Designing a nanobody against a DUF3168 domain-containing protein

The target is a DUF3168 domain-containing protein from the Terrabacteria group of bacteria, possibly a single domain of it. The site spans several strands and neighboring loops, mixing hydrophobic, polar and acidic side chains.

Target sequence: MYLEKLRNTLLSVVPKVFYATNEYDNEDNAEPPFIVFQEISKRASVFAEDKPVFYMSTIQITLVTKKKDPALETKLKTTLLKNGYTPQNLSEFRNEDGSINKIYEVRLEEI

Starting nanobody: QVQLVESGGGLVQPGRSLRLSCAASGYTSRPALMAWYRQAPGKQRELVASIFLFGRKSYADSVKGRFTISRDNGKNTVYLQMNSLKPEDTAVYYCNVLVNDYWGQGTQVTVSS

Predicted starting complex, target first:
Amino acid sequence: MYLEKLRNTLLSVVPKVFYATNEYDNEDNAEPPFIVFQEISKRASVFAEDKPVFYMSTIQITLVTKKKDPALETKLKTTLLKNGYTPQNLSEFRNEDGSINKIYEVRLEEI
Amino acid sequence: QVQLVESGGGLVQPGRSLRLSCAASGYTSRPALMAWYRQAPGKQRELVASIFLFGRKSYADSVKGRFTISRDNGKNTVYLQMNSLKPEDTAVYYCNVLVNDYWGQGTQVTVSS
Repeated sequence: MYLEKLRNTLLSVVPKVFYATNEYDNEDNAEPPFIVFQEISKRASVFAEDKPVFYMSTIQITLVTKKKDPALETKLKTTLLKNGYTPQNLSEFRNEDGSINKIYEVRLEEI
Repeated sequence: QVQLVESGGGLVQPGRSLRLSCAASGYTSRPALMAWYRQAPGKQRELVASIFLFGRKSYADSVKGRFTISRDNGKNTVYLQMNSLKPEDTAVYYCNVLVNDYWGQGTQVTVSS
């Protein structure tokens, strides 16, 4: 449910959105643009009677484009902001095939 | 918790090879993007190589053609094959996922005659 909203938000930016799994290591060759997202960690952030009642999840979002695409990057960031997410820019890499990975982090609260 | 353990460093002569390994644990799921960094004494940590899903890799210009990043099938292990080593490659090597600031202790690589 919680990640479903994020997935639908990302689908409004590009038609190809993947949740990261190891089945995508070498077997599927997705043509850019596409987005990959993944929960990297989850931590309890609020406790009641020494039991966790509130969690904070860190989600990595990677936009892959055929070449540097500032318009699509802006669309992603604007769309995330409009949907209540606060993306942080982490890094950018050029891959050997010339494609660009633009990496963002969002932190989400869940119960 | 997330843990990153680097290994495979050592003292080698110029022109030789080393293979570094990174064992990653404590993630909710295996990170889609992993990278190798290095830090020489008195210098800032710099990106060396990265590997992403769908076979996508990147390299710093100084290591292209000499270093190869790879991932083990079915394991949370990432490798850096370092060929034709030069004294300029002397550094502590770290692996990292780019989403958070988790760093291991690193592994020392020393290239010296």

Every structure and outcome here is a computed prediction, and none is measured. Numbering runs sequentially along each chain, without antibody conventions. Mutated residues always belong to the binder, and each candidate is built on and compared with the best design so far, initially the starting nanobody.

1. We put valine in place of Leu33, which packs on target Phe93 and Ile103, and tryptophan in place of Phe54, which lies against target Phe18, Tyr24, Ala30 and Phe34. Were the binder to take on both, the predicted result would be a large loss of binding. Val33 only grazes the target, and Trp54 shifts toward target Val36, Thr62 and Val64. Lost reach or added bulk could be responsible.

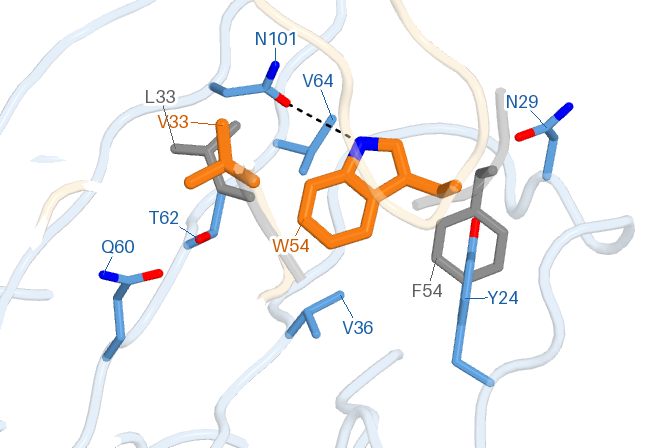
Tryptophan in place of Phe54 and valine in place of Leu33 near target Tyr24, Val36 and Gln60, with old side chains gray, new ones orange and target residues blue. Throughout, dashed lines are the polar contacts of just the one model drawn; the description keeps to bonds found in a majority of the models.

2. Glutamate goes in place of Arg56, which packs on target Pro32, Phe34, Val64 and Asn95, forms a salt bridge with Asp97 and hydrogen-bonds to Ser99. Introducing it sharply lowers predicted affinity. No reliable pose emerges, but a negative charge beside target Asp97 would plausibly be repelled.

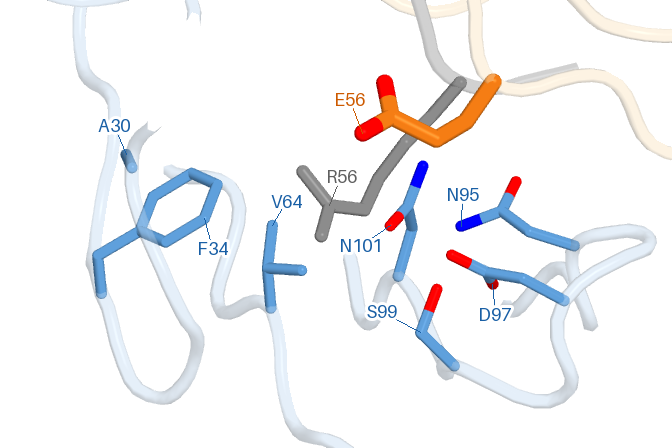
Glutamate in place of Arg56, with target Phe34, Asp97 and Ser99.

3. Leucine goes in place of Phe54, whose backbone also hydrogen-bonds to target Tyr24 and Asp25. Bearing this mutation, the binder is predicted to bind less strongly. Leu54 touches only those two residues, and binder Arg30 loses its salt bridge to target Asp25. Leaving the patch around target Phe18 and Phe34 may contribute.

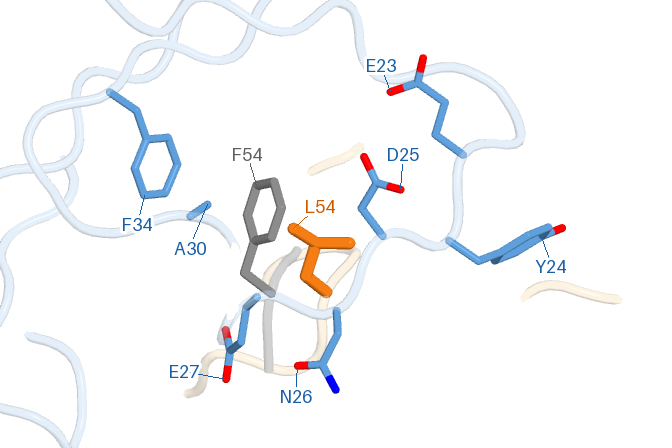
Leucine in place of Phe54, with target Tyr24, Asp25 and Phe34.

4. This candidate has glycine in place of Tyr27, threonine in place of Gly55 and valine in place of Arg56. Tyr27 rests on target Ile40, Gly55 bonds backbone to backbone with target Asp25, and Arg56 pairs with target Asp97. If all three are applied, predicted binding goes down steeply. The pose is too uncertain to assign blame.

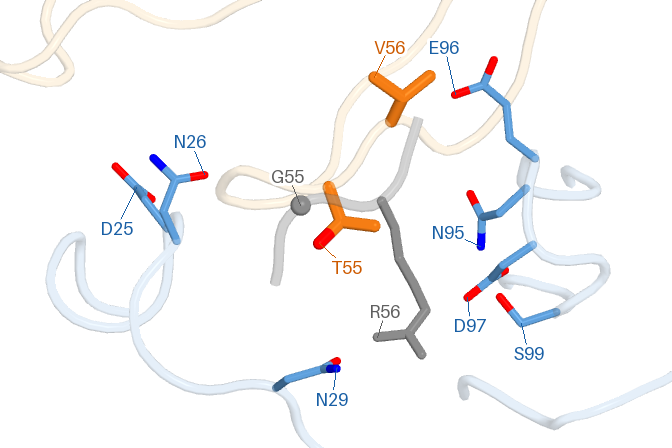
Valine in place of Arg56 and threonine in place of Gly55, overlaid on the earlier design's pose near target Asp25 and Asp97.

5. Isoleucine goes in place of Arg56, the partner of target Asp97, and leucine in place of Val99, which touches target Ile40. Once both are made, the binder is expected to grip more tightly, and we carry them forward. Ile56 packs on target Phe34 and Asn95, and Leu99 on Leu90, Phe93 and Ile103. Binder Leu53 and Leu98 gain packing, while Tyr27 and Thr28 lose contacts. New hydrophobic burial may outweigh the lost salt bridge, though neither mutation can be credited alone.

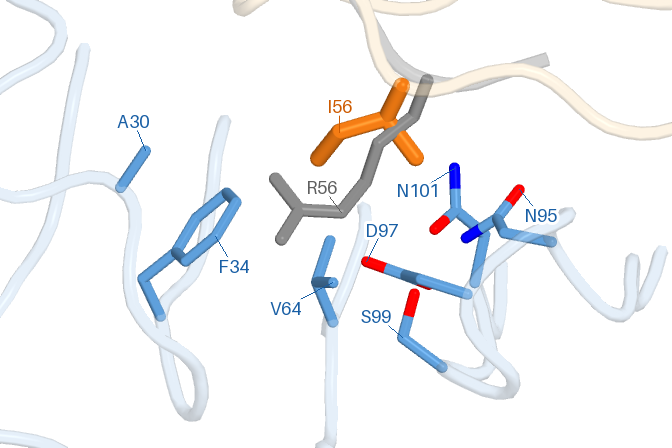
Isoleucine in place of Arg56, with target Phe34, Asn95 and Asp97.

6. We put aspartate in place of Ser29, now only brushing target Ala20, Asn22 and Gln38, and phenylalanine in place of Leu98, which packs on target Gln38 and Ile40. Were the binder to adopt them, the model would expect a loss of binding. Asp29 hydrogen-bonds to target Tyr19 and packs on Thr21, while Phe98 keeps leucine's partners. These contacts do not explain the loss.

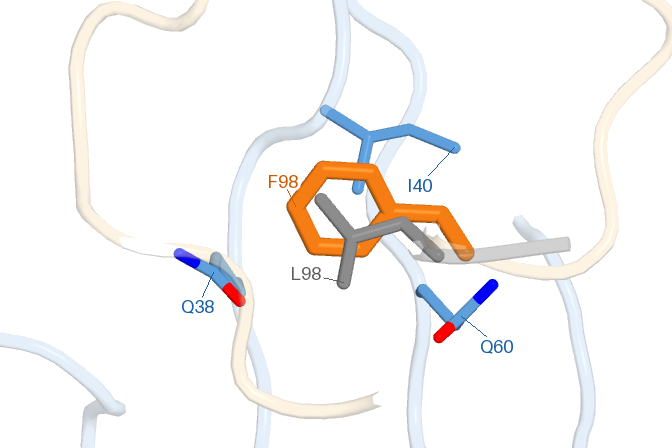
Phenylalanine in place of Leu98, with target Gln38, Ile40 and Gln60.

7. Arginine goes in place of Lys57, whose backbone hydrogen-bonds to that of target Glu96. Introducing it leaves predicted affinity about the same, and lysine stays. The bond persists, as one would expect of a contact that needs no particular side chain.

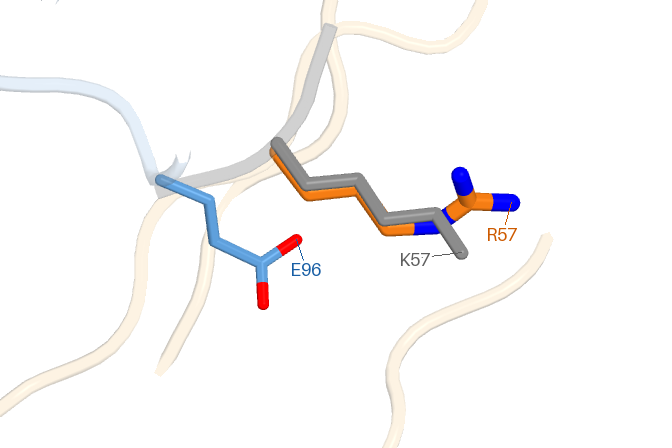
Arginine in place of Lys57, with target Glu96.

8. Glycine goes in place of Arg30, which packs on target Asn22 and bonds through its backbone to Asn22 and Gln38. Glutamate goes in place of Ser58, which skims target Phe93 through Glu96. Bearing both, the binder is modelled as binding far less strongly. No dependable pose results; a looser loop or repulsion from target Glu96 might be the cause.

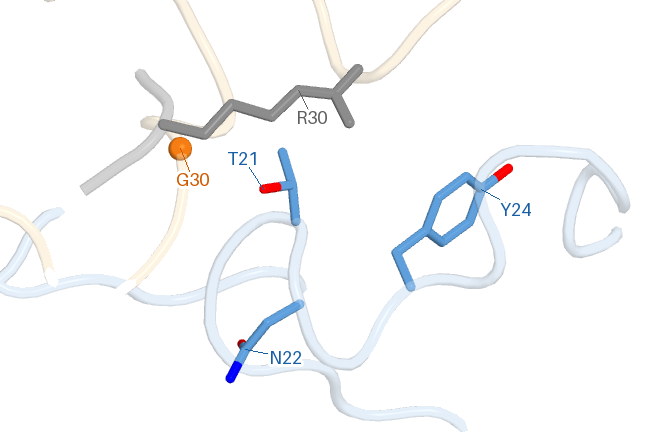
Glycine in place of Arg30, with target Thr21, Asn22 and Tyr24.

9. Methionine goes in place of Phe54, now packed on target Phe18, Tyr24, Glu27, Ala30 and Phe34. If this mutation is applied, computed binding goes down. Met54 keeps most partners but trades target Tyr24 for Asp28, so losing touch with that ring may matter.

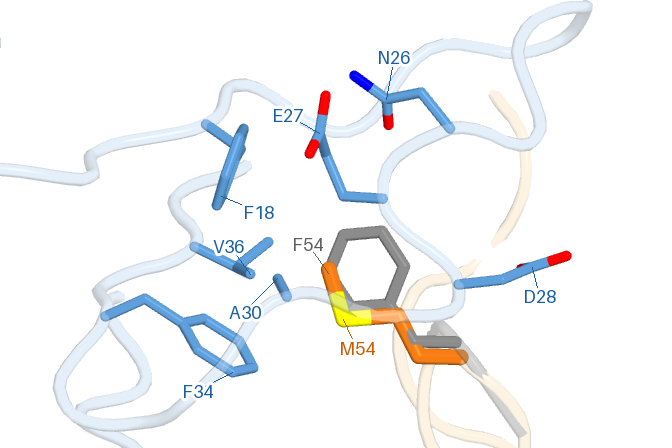
Methionine in place of Phe54, with target Phe18, Asp28 and Phe34.

10. We revisit leucine in place of Phe54, with the same old contacts as in candidate 9. Once it is made, the binder is predicted to grip about as tightly as the best design so far, which keeps phenylalanine. Leu54 packs on target Thr21, Tyr24 and Asp25, and binder Arg30 gains packing and hydrogen bonds with target Thr21. Those gains may offset the cost seen in candidate 3: a mutation's effect depends on its background.

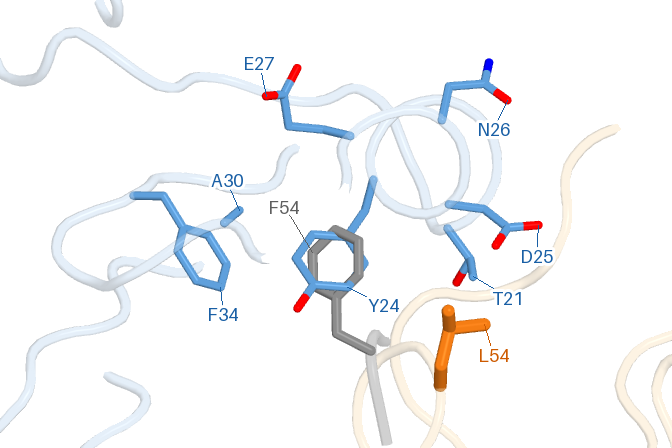
Leucine in place of Phe54, with target Thr21, Tyr24 and Asp25.

11. Asparagine goes in place of Leu98, which packs on target Gln38 and Ile40 and bonds through its backbone to Gln60. Were the binder to take it on, the predicted result would be improved binding, so we keep it. Asn98 hydrogen-bonds to target Gln38 while retaining the other two partners, and binder Ser58 gains a bond to the backbone of target Arg94. An amide probably suits this glutamine-lined spot better than a hydrocarbon.

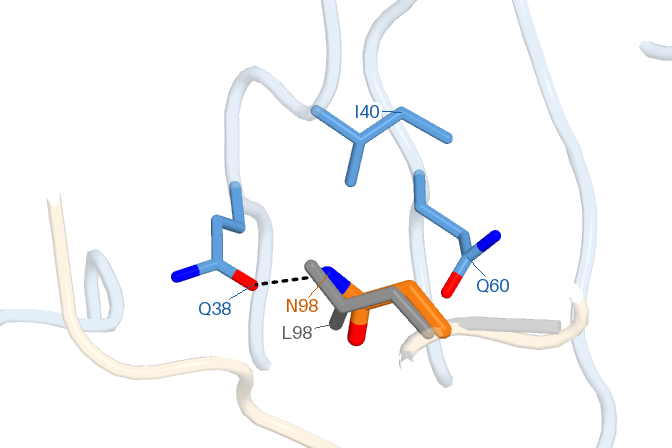
Asparagine in place of Leu98, with target Gln38, Ile40 and Gln60.

12. We put asparagine in place of Ser29, now hydrogen-bonded to target Gln38, and tyrosine in place of Phe52, which packs on target Val36 and Thr62. Introducing them greatly lowers predicted affinity. Asn29 leaves Gln38 for target Thr21, while Tyr52 keeps its packing and adds a hydrogen bond to Thr62. The lost bond, or the cost of burying a hydroxyl, may outweigh that gain.

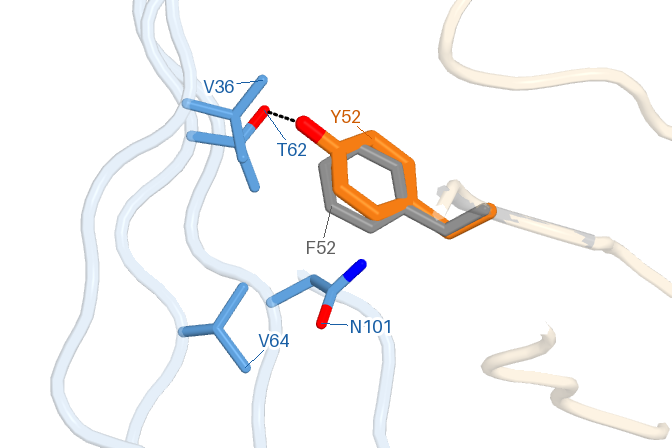
Tyrosine in place of Phe52, with target Val36, Thr62 and Val64.

13. Here we have lysine in place of Arg30, aspartate in place of Pro31 and arginine in place of Leu33. The old residues respectively pack on target Asn22, graze Gln38 and pack on Phe93. Bearing all three, the binder is expected to bind much less strongly. Its placement is uncertain, but CDR1 may suffer from losing a rigid proline or putting charge against a hydrophobic surface.

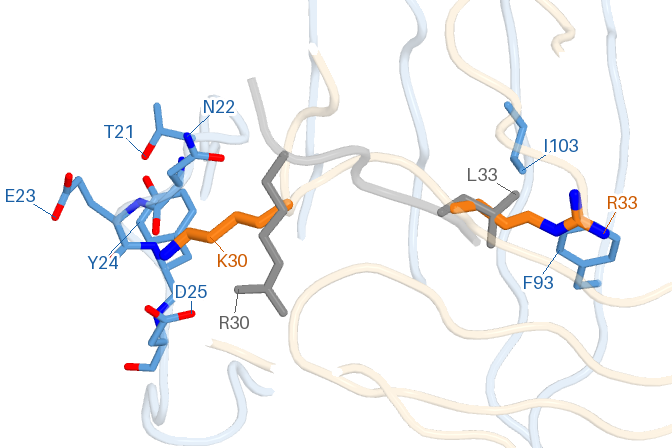
Lysine in place of Arg30 and arginine in place of Leu33, overlaid on the earlier design's pose near target Asn22 and Phe93.

14. Serine goes in place of Phe52, which covers target Val36 and Thr62, and histidine in place of Lys57, the backbone partner of target Glu96. If both are applied, predicted binding falls far. No trustworthy pose is found. Removing the large ring is a likely cause, though histidine may contribute.

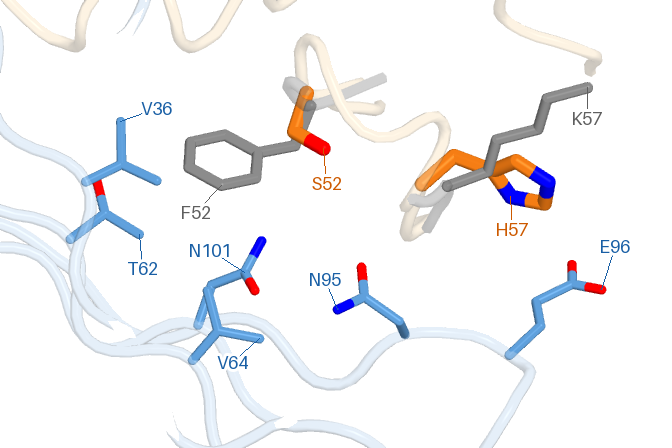
Serine in place of Phe52 and histidine in place of Lys57, with target Val36, Thr62 and Glu96.

15. Arginine goes in place of Leu33, on target Phe93, and aspartate in place of Asn98, which meets target Gln38, Ile40 and Gln60. Once these are made, the modelled grip is far looser. Arg33 still packs on Phe93, and Asp98 keeps both hydrogen bonds but leaves Ile40. Binder Ser29 and Arg30 also lose contacts. Either new charge may be costly to bury.

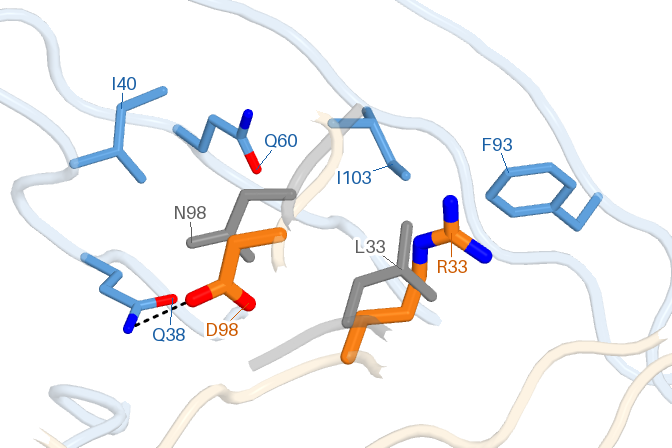
Aspartate in place of Asn98 and arginine in place of Leu33, with target Gln38, Ile40 and Phe93.

16. We put glutamate in place of Leu33, threonine in place of Ile56 and phenylalanine in place of Tyr59. The old residues rest on target Phe93, Asn95 and Glu96 respectively. Were the binder to accept all three, a large loss of binding would be predicted. With no credible pose, charge beside Phe93 is only one possible explanation.

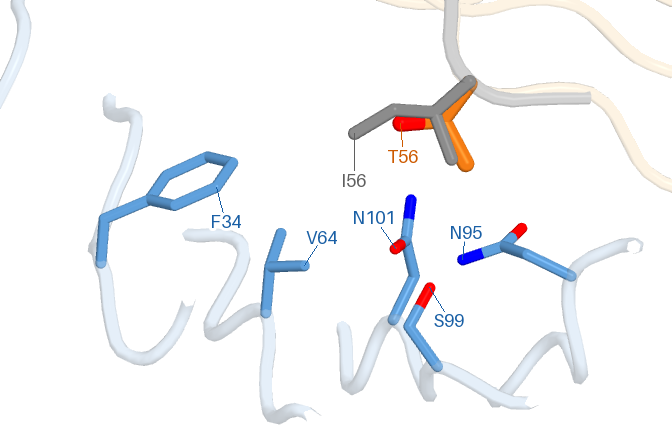
Threonine in place of Ile56, overlaid on the earlier design's pose near target Phe34 and Asn95.

17. This candidate has isoleucine in place of Ser29, arginine in place of Ile56 and alanine in place of Leu99. Ser29 bonds to target Gln38, Ile56 touches target Asn95, and Leu99 covers target Leu90, Phe93 and Ile103. Introducing the three lowers predicted affinity considerably. Arg56 recovers its original contacts, including the salt bridge, but Ile29 and Ala99 make only glancing contact. The bridge apparently cannot repay the lost hydrogen bond and packing.

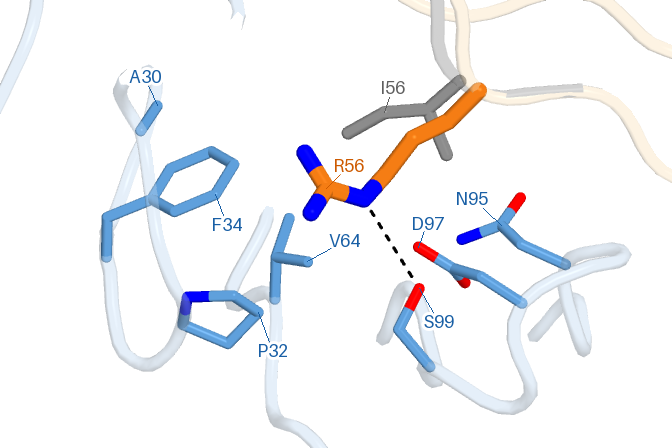
Arginine in place of Ile56, with target Phe34, Asp97 and Ser99.

18. We put tryptophan in place of Arg30, methionine in place of Leu53 and asparagine in place of Gly55. Arg30 packs on target Asn22, Leu53 on target Ala20 and Val36, and Gly55 has no lasting contact. Bearing these mutations, the binder is predicted to bind more strongly, and all three are kept. Trp30 spreads over target Ala20, Thr21, Asn22 and Tyr24, retaining the backbone bond to Gln38. Met53 packs on target Tyr24 and Val36, Asn55 brushes the target, and Leu99 leaves target Phe93. Wider coverage of the Tyr24 loop probably helps, but the mutations are not tested separately.

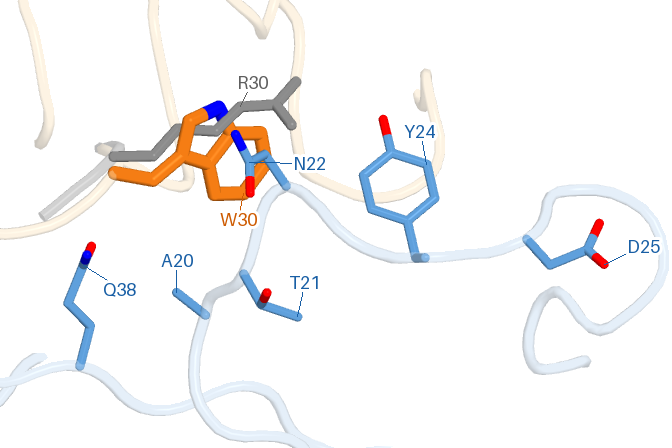
Tryptophan in place of Arg30, with target Ala20, Thr21, Asn22 and Tyr24.

Candidate 18 is the best overall, with a confidently modelled interface and far better predicted binding than the start. It carries Trp30, Met53, Asn55, Ile56, Asn98 and Leu99.

Final sequence: QVQLVESGGGLVQPGRSLRLSCAASGYTSWPALMAWYRQAPGKQRELVASIFMFNIKSYADSVKGRFTISRDNGKNTVYLQMNSLKPEDTAVYYCNVNLNDYWGQGTQVTVSS

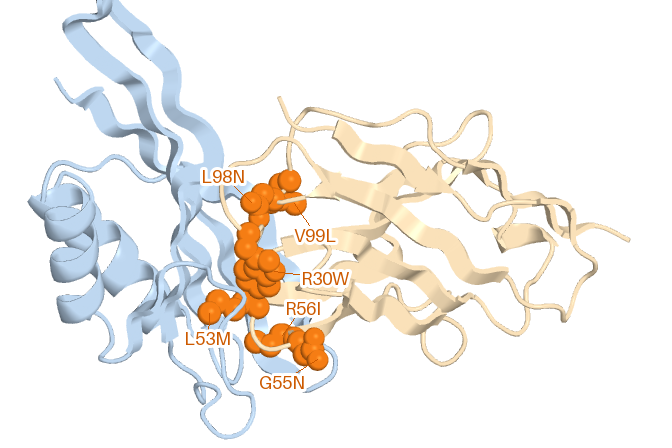
The whole final complex, with the target pale blue, the binder pale orange and side chains that differ from the start as orange spheres.

For this target, the predictions favor broad hydrophobic coverage. Binder Trp30 and Met53 cover the region around target Tyr24, Phe52 lies on target Val36 and Thr62, and Phe54 reaches target Phe18 and Phe34. Leucines at binder positions 33 and 99 meet target Phe93, Leu90 and Ile103. Isoleucine serves at 56, where a salt bridge appears dispensable. Around target Gln38, the predictions favor small, neutral hydrogen-bonding side chains, serine at 29 and asparagine at 98, while 57 accepts lysine or arginine.

The predictions argue directly against glutamate at 56 and methionine at 54, and leucine at 54 at best breaks even. They also discourage charge at 33 or 98, replacing Ser29 or Phe52, and shrinking the side chains at 30, 33 or 99, although those warnings rest on combined mutations.